Trial by trial: redesigning a small binder for a tetratricopeptide repeat protein

The target was a tetratricopeptide repeat protein from the bacterium Delftia acidovorans, and the chain used here may be only one domain of it. Such repeats are pairs of helices that stack side by side, and they often serve as docking surfaces for other proteins.

Target sequence: MTNELFAIASEAYNRRNYRKALNLFLESANSEDADSMLMLGVIYGSGKGVEIDFKRSIEWGEKSVAAGSISAILNLGITYRTIGDLVKAKNWFEKSLDAGDVEAALHLAKIYMVRELEVEKMKKYLDIVIIGKDALEIKKTEAVELRKYLFK

The site lay mostly on helices. Oily residues such as M39, V42, F54, I78, M113, V114, L146, Y149 and L150 were interspersed with charged ones, including R81, K110, K139, E142 and E145. The binder was a 75-residue miniprotein.

Starting binder sequence: MKFEIKFDTDDPEAKELLEEYYEELKEKYGDDAGENIYEQFINLVNLVLSKNGFKEDLIKIIKFFYKSIKPEPVP

Computed backbone of the complex, before any changes:
């Protein structure tokens, strides 16, 4: 009951009513709701209902991190990878992993694959995902497939 | 080099798919970000091919790594 506005905004988002969702997330974020700030970062970074704006995506993502969102840490890494700043992407993914988000290890593995450097780190991070108790099964499956392609 | 499969993969289906993916990424993320993602995707494919050589499942590799590289922020 405490975050009714976020719930209404999320429902609009899930129904692909992105313009309504954006307006409601903006209103909720004015009350310092970290989850609404997270979603604003997602909306601007994916161009759902608005033109893609990576600068605003990063700004809202950073506000969300400051308000306590762990998911926003991961998303900042994804956004920096998208715009091609692989150094910053790696640093944000490391922060996400240090904060307990095991999914970040999959993203780190991809960073090392894309740079074609440090093969041992590729395997290390893939294994973290595969063994991790809290990783989503779809992410574990992806990590297994990646390892199969690279390390027979 | 960044926009090409490093090994000779003169497969018409693969070429058509790579061209479609390149244009799709630029349309979705804009020219600059789309090219960044495409380069990352090609680097992944080249890495796999360098470790496994040419295989008859090239199209499967291309499709898998395209899906794997696309940025998907988490709600």
């Amino acid at each position: 009951m405490t975050n009714e506005l976020f719930a209404i905004a999320s429902e609009a988002y899930n129904r692909r009513n992105y313009r309504k969702a954006l307006n409601l997330f903006l209103e909720s974020a004015n009350s310092e709701d970290a989850d609404s700030m997270l979603m604003l970062g997602v909306i601007y970074g994916s161009g759902k209902g608005v033109e893609i704006d990576f600068k605003r995506s990063i700004e809202w993502g950073e506000k969300s991190v400051a308000a306590g969102s762990i998911s926003a840490i991961l998303n900042l890494g994804i956004t920096y990878r998208t715009i091609g700043d692989l150094v910053k992407a790696k640093n944000w993914f490391e922060k996400s992993l240090d904060a307990g988000d095991v999914e970040a290890a999959l993203h780190l593995a991809k960073i090392y694959m894309v740079r074609e450097l440090e093969v041992e780190k590729m395997k290390k991070y893939l294994d973290i995902v595969i063994i991790g108790k809290d990783a989503l099964e779809i992410k574990k499956t992806e990590a297994v497939e990646l390892r199969k392609y690279l390390f027979k | 080099m960044k926009f090409e499969i490093k090994f000779d993969t003169d497969d018409p289906e693969a070429k058509e798919l790579l061209e479609e993916y390149y244009e799709e990424l630029k349309e979705k993320y804009g020219d600059d970000a789309g090219e960044n993602i495409y380069e990352q995707f090609i680097n992944l494919v080249n890495l796999v091919l360098s470790k496994n050589g040419f295989k008859e499942d090239l199209i499967k590799i291309i499709k898998f790594f395209y899906k794997s590289i696309k940025p998907e922020p988490v709600p």

In the starting model, binder helix 2 (A33 to N52) and helix 3 (I61 to I69) covered most of the site, and the loop from P71 to P75 reached toward target M39, N75 and I78. Structures and outcomes alike were computed, not measured in any experiment. Each trial added mutations to the incumbent, the best design so far, and they were kept only if the result was predicted to be better.

Trial 1. Looking at A to W at position 33 with K to Q at position 55, the predicted binding verdict was strongly unfavorable, and the incumbent stayed. Binder A33, on helix 2, had rested on target F54 and T82, while K55, in a loop, had no steady contact. The variant's placement was not modelled with confidence. Tryptophan is far larger than alanine and may have crowded that spot.

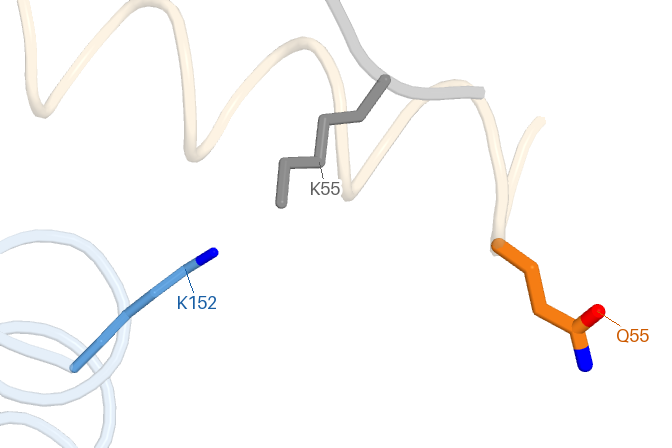
Close-up of K to Q at position 55, laid onto the earlier design's pose, near target K152, with the old side chain gray, the new one orange and the target blue. Throughout, dashed lines are the polar contacts of just the one model drawn; the discussion ignores those that don't recur across predictions.

Trial 2. With I to W at position 37 and Q to L at position 40, the complex was predicted to be much less stable, so neither mutation was kept. On helix 2, I37 had touched target T82, and the Q40 side chain had hydrogen-bonded to R81 and to its backbone. No reliable pose emerged for the variant. Leucine's side chain cannot hydrogen-bond, which probably hurt beside R81.

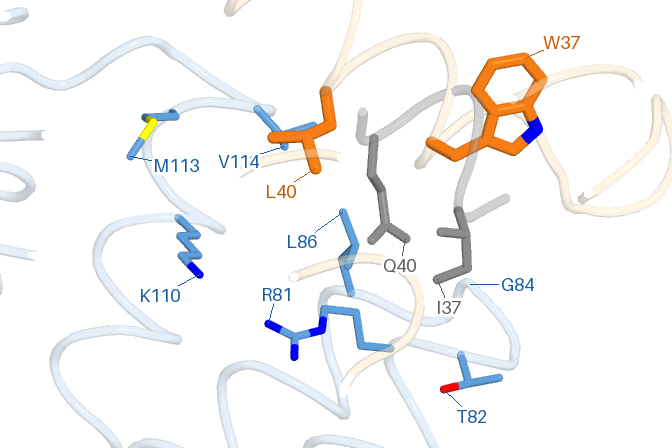
Close-up of Q to L at position 40 and I to W at position 37, with target R81, T82, G84, L86, K110, M113 and V114.

Trial 3. The set A to D at position 33, K to G at position 51 and E to A at position 72 was predicted to fall far short of the incumbent, which stood. A33 had sat against target F54 and T82, K51 had lain along L150, and loop residue E72 had only grazed I78. The new contacts could not be modelled dependably. A charged aspartate probably suits the oily face of F54 poorly.

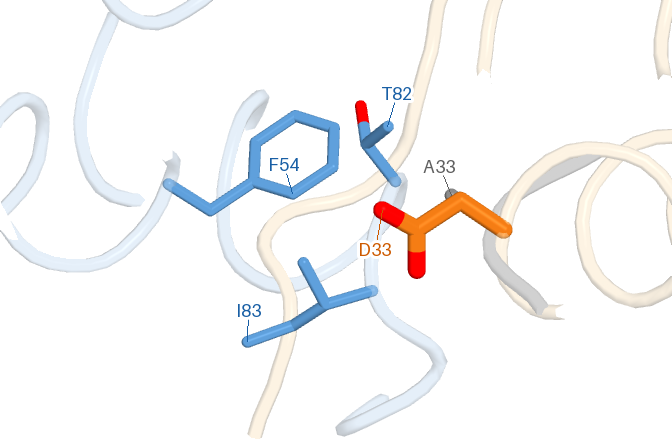
Close-up of A to D at position 33, laid onto the earlier design's pose, with target F54, T82 and I83.

Trial 4. Predicted binding strength for the variant with N to F at position 36, L to F at position 44 and K to Y at position 60 seemed much lower than for the incumbent, which was retained. The N36 side chain had hydrogen-bonded to the backbone of target I83, L44 had pressed on M113 and V114, and K60 had brushed Y149. The variant's pose was uncertain. Three added rings may simply have been too bulky.

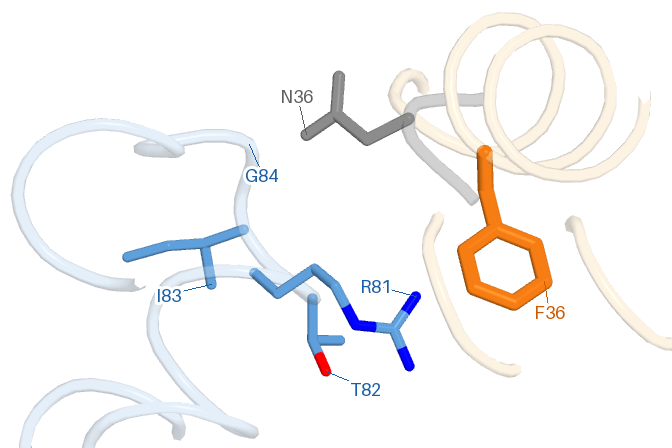
Close-up of N to F at position 36, laid onto the earlier design's pose, with target R81, T82, I83 and G84.

Trial 5. Looking at I to W at position 69, P to H at position 73 and V to L at position 74, the predicted verdict was strongly unfavorable, and none was carried forward. I69 and V74 had hydrogen-bonded through their own backbones, to target R81 and N75, while P73 had rested on I78. The model gave no trustworthy placement afterward. Histidine, more polar than proline, may have been a poor partner for I78.

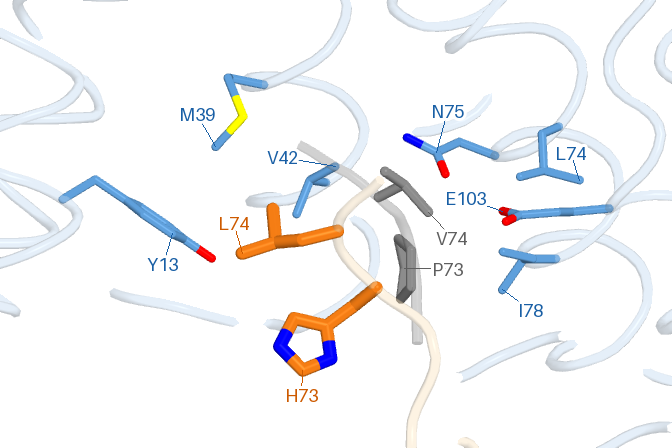
Close-up of V to L at position 74 and P to H at position 73, with target Y13, M39, V42, L74, N75, I78 and E103.

Trial 6. With L to I at position 47, V to T at position 74 and P to S at position 75, the complex was predicted to be far less stable, and the incumbent remained. L47 had nestled among target M113, M122 and L150, V74 had made its backbone hydrogen bond to N75, and P75 had touched M39. The new pose was unclear. These contacts do not explain so large a drop, since isoleucine is as oily as leucine and equal in size.

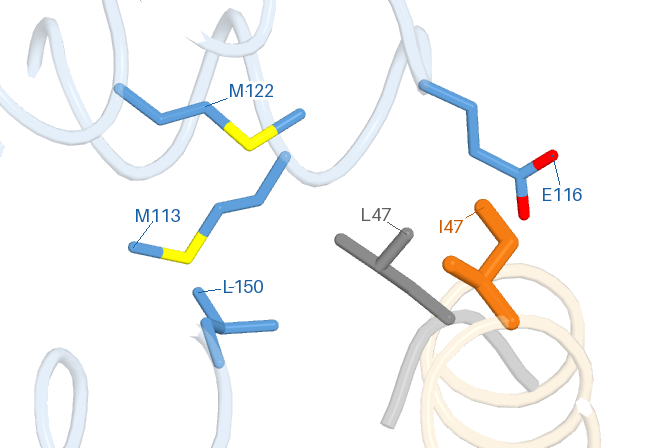
Close-up of L to I at position 47, laid onto the earlier design's pose, with target M113, E116, M122 and L150.

Trial 7. The set A to Q at position 33, V to I at position 48 and F to I at position 65 was predicted to do far worse than the incumbent, which was unchanged. A33 had met target F54 and T82, V48 had met Y149, and F65, on helix 3, had covered L146 and Y149. Confidence in the variant's pose was lacking. Isoleucine has no aromatic ring to set against Y149, a possible cost.

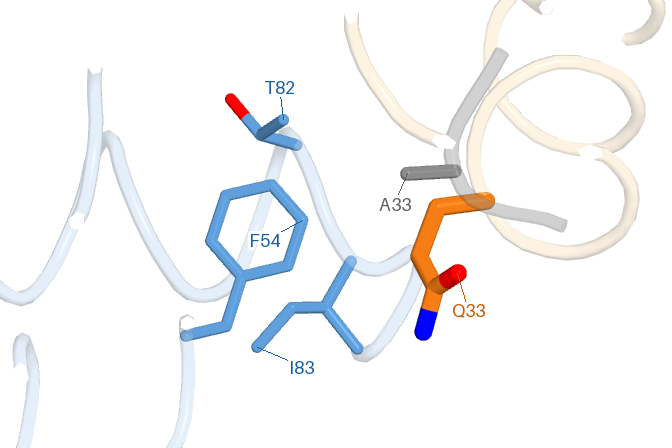
Close-up of A to Q at position 33, with target F54, T82 and I83.

Trial 8. Predicted binding strength for the variant with I to L at position 37 and N to A at position 43 seemed higher than for the incumbent, so both mutations were kept in a new incumbent. L37 still rested on target T82. A43 still touched V114, although the N43 side chain's hydrogen bond to that residue's backbone was gone, as were contacts from L47 to M122 and from P73 to I78. Small, apolar alanine may suit V114 better, but the two mutations were not tested apart.

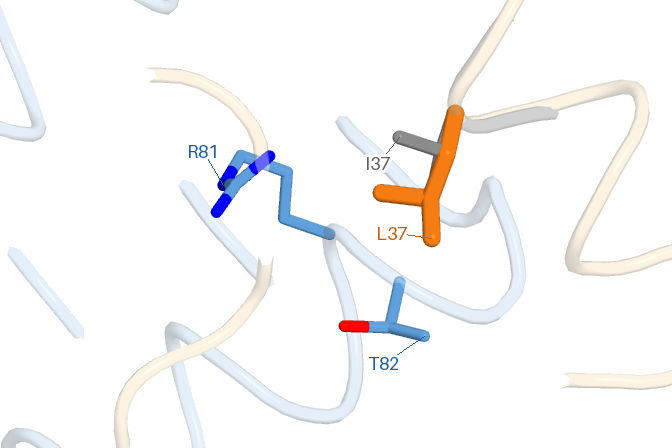
Close-up of I to L at position 37, with target R81 and T82.

Trial 9. Looking at K to Q at position 28 with S to A at position 68, the predicted verdict was neutral, and the incumbent was kept. Residue 28, on helix 1, only skimmed target I52 before and after. S68 lost its side-chain hydrogen bond to K110 but kept the one from its backbone. Meanwhile binder E72 gained a salt bridge with target K139, which may have offset the loss.

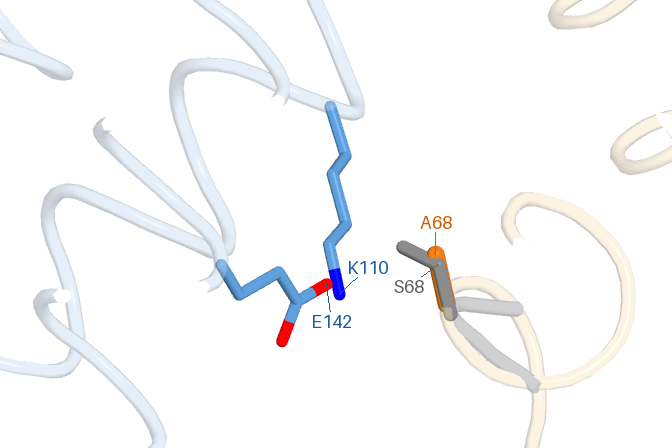
Close-up of S to A at position 68, the old binder laid onto the new pose, with target K110 and E142.

Trial 10. With L to T at position 37, V to L at position 48 and K to Q at position 70, the complex was predicted to be much less stable, and the mutations were dropped. L37 had rested on target T82, V48 had lacked a steady contact, and K70 had just reached R81. The resulting pose could not be trusted. Threonine is smaller and more polar than leucine, so it may have covered the surface less well.

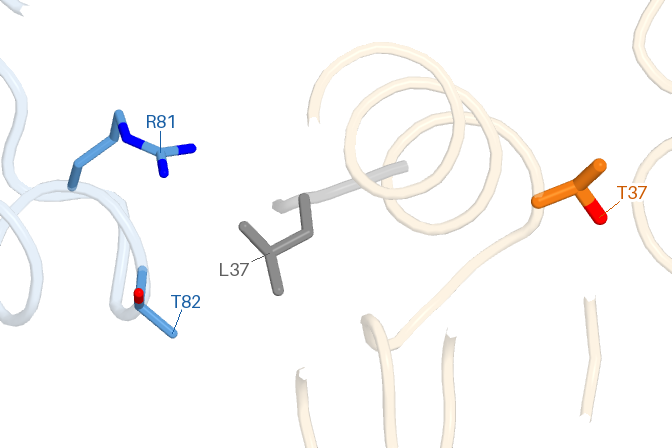
Close-up of L to T at position 37, laid onto the earlier design's pose, with target R81 and T82.

Trial 11. The pair L to N at position 37 and V to L at position 74 was predicted to trail the incumbent by a wide margin, and the incumbent held. L37 had lain on target T82, and V74 had supplied a backbone hydrogen bond to N75. Where the altered residues would sit remained unresolved. Polar asparagine lacks leucine's oily surface, a plausible weakness.

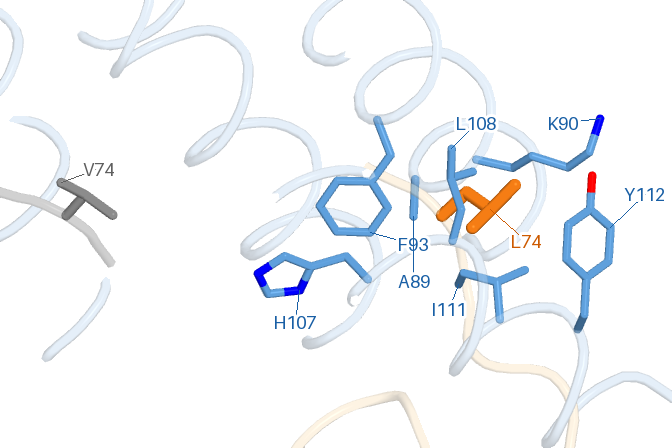
Close-up of V to L at position 74, laid onto the earlier design's pose, with target A89, K90, F93, H107, L108, I111 and Y112.

Trial 12. Predicted binding strength for the variant with Y to W at position 29, N to V at position 36 and P to A at position 71 seemed far lower than for the incumbent, which continued. Y29 had touched target I52, the N36 side chain had hydrogen-bonded to the backbone of I83, and P71 had met T82. The variant did not settle into a dependable pose. Valine's side chain cannot hydrogen-bond, which may have mattered beside that backbone.

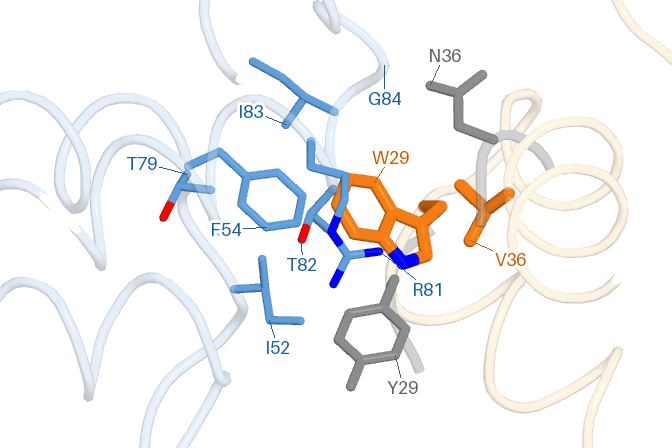
Close-up of Y to W at position 29 and N to V at position 36, laid onto the earlier design's pose, with target I52, F54, T79, R81, T82, I83 and G84.

Trial 13. Looking at A to T at position 33 with L to F at position 37, the predicted verdict was strongly unfavorable, and the incumbent was untouched. Both residues had rested on target T82, with A33 also against F54. The new arrangement was not predicted confidently. Both replacements are larger, so crowding around T82 is a reasonable suspicion.

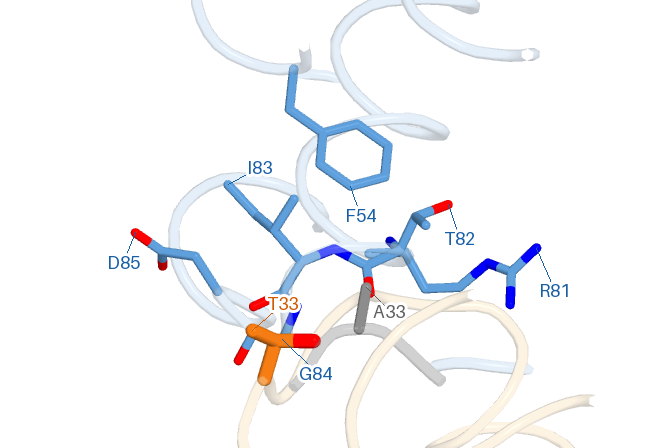
Close-up of A to T at position 33, laid onto the earlier design's pose, with target F54, R81, T82, I83, G84 and D85.

Trial 14. With Q to E at position 40 and I to Y at position 69, the complex was predicted to be far less stable, and neither mutation was adopted. This time the contacts were visible. E40 lost Q40's hydrogen bonds to target R81 and touched L86 instead, while Y69 kept its backbone hydrogen bond to R81 and also lay against it. N36 lost its hydrogen bond to the backbone of I83. The lost polar contacts probably outweighed the new ones.

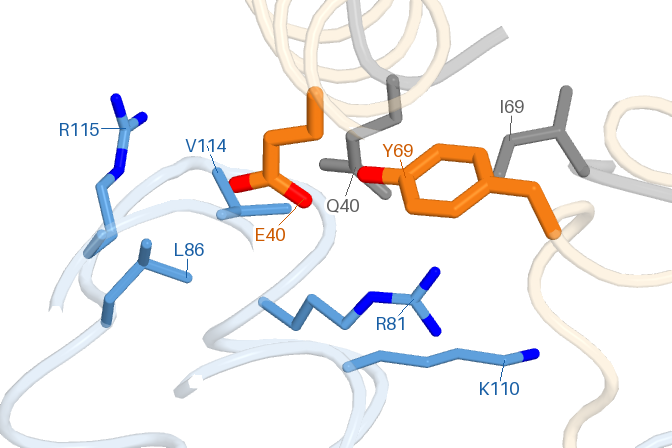
Close-up of Q to E at position 40 and I to Y at position 69, with target R81, L86, K110, V114 and R115.

Trial 15. The set A to I at position 43, L to V at position 44 and V to L at position 74 was predicted to perform far below the incumbent, which stayed in place. I43 still touched target V114 and added E116, V44 kept M113 and V114, and the binder's new L74 met the target's own L74 but lost the backbone hydrogen bond to N75. Oily isoleucine is a poor match for charged E116, which may be part of the reason.

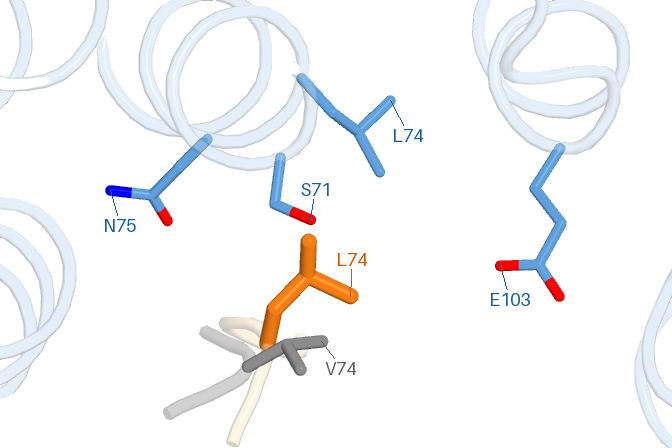
Close-up of V to L at position 74, with target S71, L74, N75 and E103.

Trial 16. Predicted binding strength for the variant with N to R at position 36 and V to A at position 74 seemed much lower than for the incumbent, which was not replaced. R36 touched target I83 and G84 but lost N36's hydrogen bond to the I83 backbone. A74 kept its backbone hydrogen bond to N75, and Q40 no longer lay against R81. Arginine's positive charge near R81 may have been unwelcome.

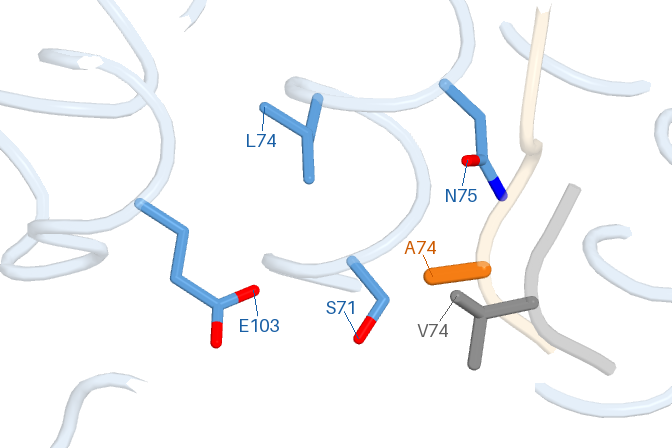
Close-up of V to A at position 74, with target S71, L74, N75 and E103.

Trial 17. Looking at N to S at position 36, L to M at position 44 and P to F at position 73, the predicted verdict was favorable, and all three entered a new incumbent. S36 made only light contact and lost N36's hydrogen bond. M44 kept target M113 and V114 and added K110. F73 spread from V42 alone to G45, S46, N75, I78 and T79 as well, and E72 gained a salt bridge with K139. The broad aromatic ring at 73 may have helped, though the mutations were not separated.

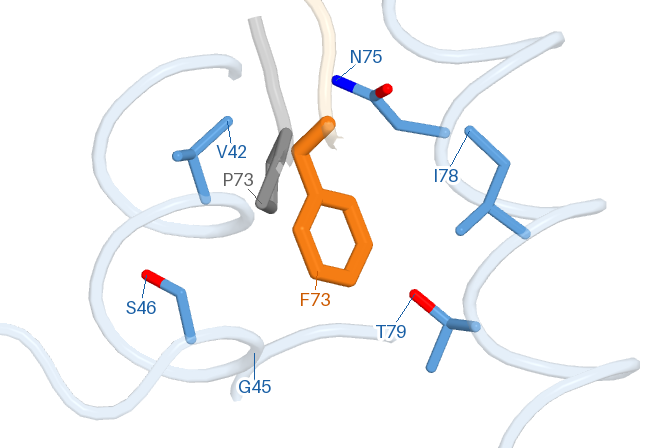
Close-up of P to F at position 73, with target V42, G45, S46, N75, I78 and T79.

The best design overall was the one from trial 17, which also carried the two mutations from trial 8. It was predicted to be better than the start.

Best binder sequence: MKFEIKFDTDDPEAKELLEEYYEELKEKYGDDAGESLYEQFIAMVNLVLSKNGFKEDLIKIIKFFYKSIKPEFVP

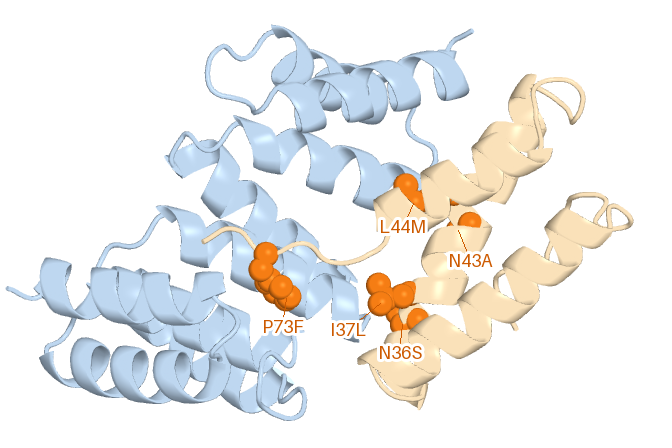
The whole final complex, with the target pale blue, the binder pale orange and the side chains that differ from the start shown as orange spheres.

What this target wants from a binder, as far as the predictions go, is a close-fitting oily helix face with a few well-placed polar contacts. Most mutations were tested in groups, so these lessons are tentative. At position 33, beside target F54 and T82, they favor keeping small alanine: every set with W, D, Q or T there fell far behind. At 37, leucine is favored over W, T, N or F. At 40, glutamine is favored for its hydrogen bonds to R81. At 43 and 44, by V114, alanine and methionine appeared in the improved sets, while isoleucine at 43 and phenylalanine or valine at 44 did not. Position 36 seems to prefer something small and polar. L47, V48, F64 and F65 form the oily contact with M113, L146, Y149 and L150 and are best left alone. In the loop, a large aromatic at 73 looks promising across V42 and I78, whereas every change at V74 came in a set that fared far worse. S68 appears more forgiving. The main things to avoid are bulk or charge at 33 and the loss of glutamine at 40.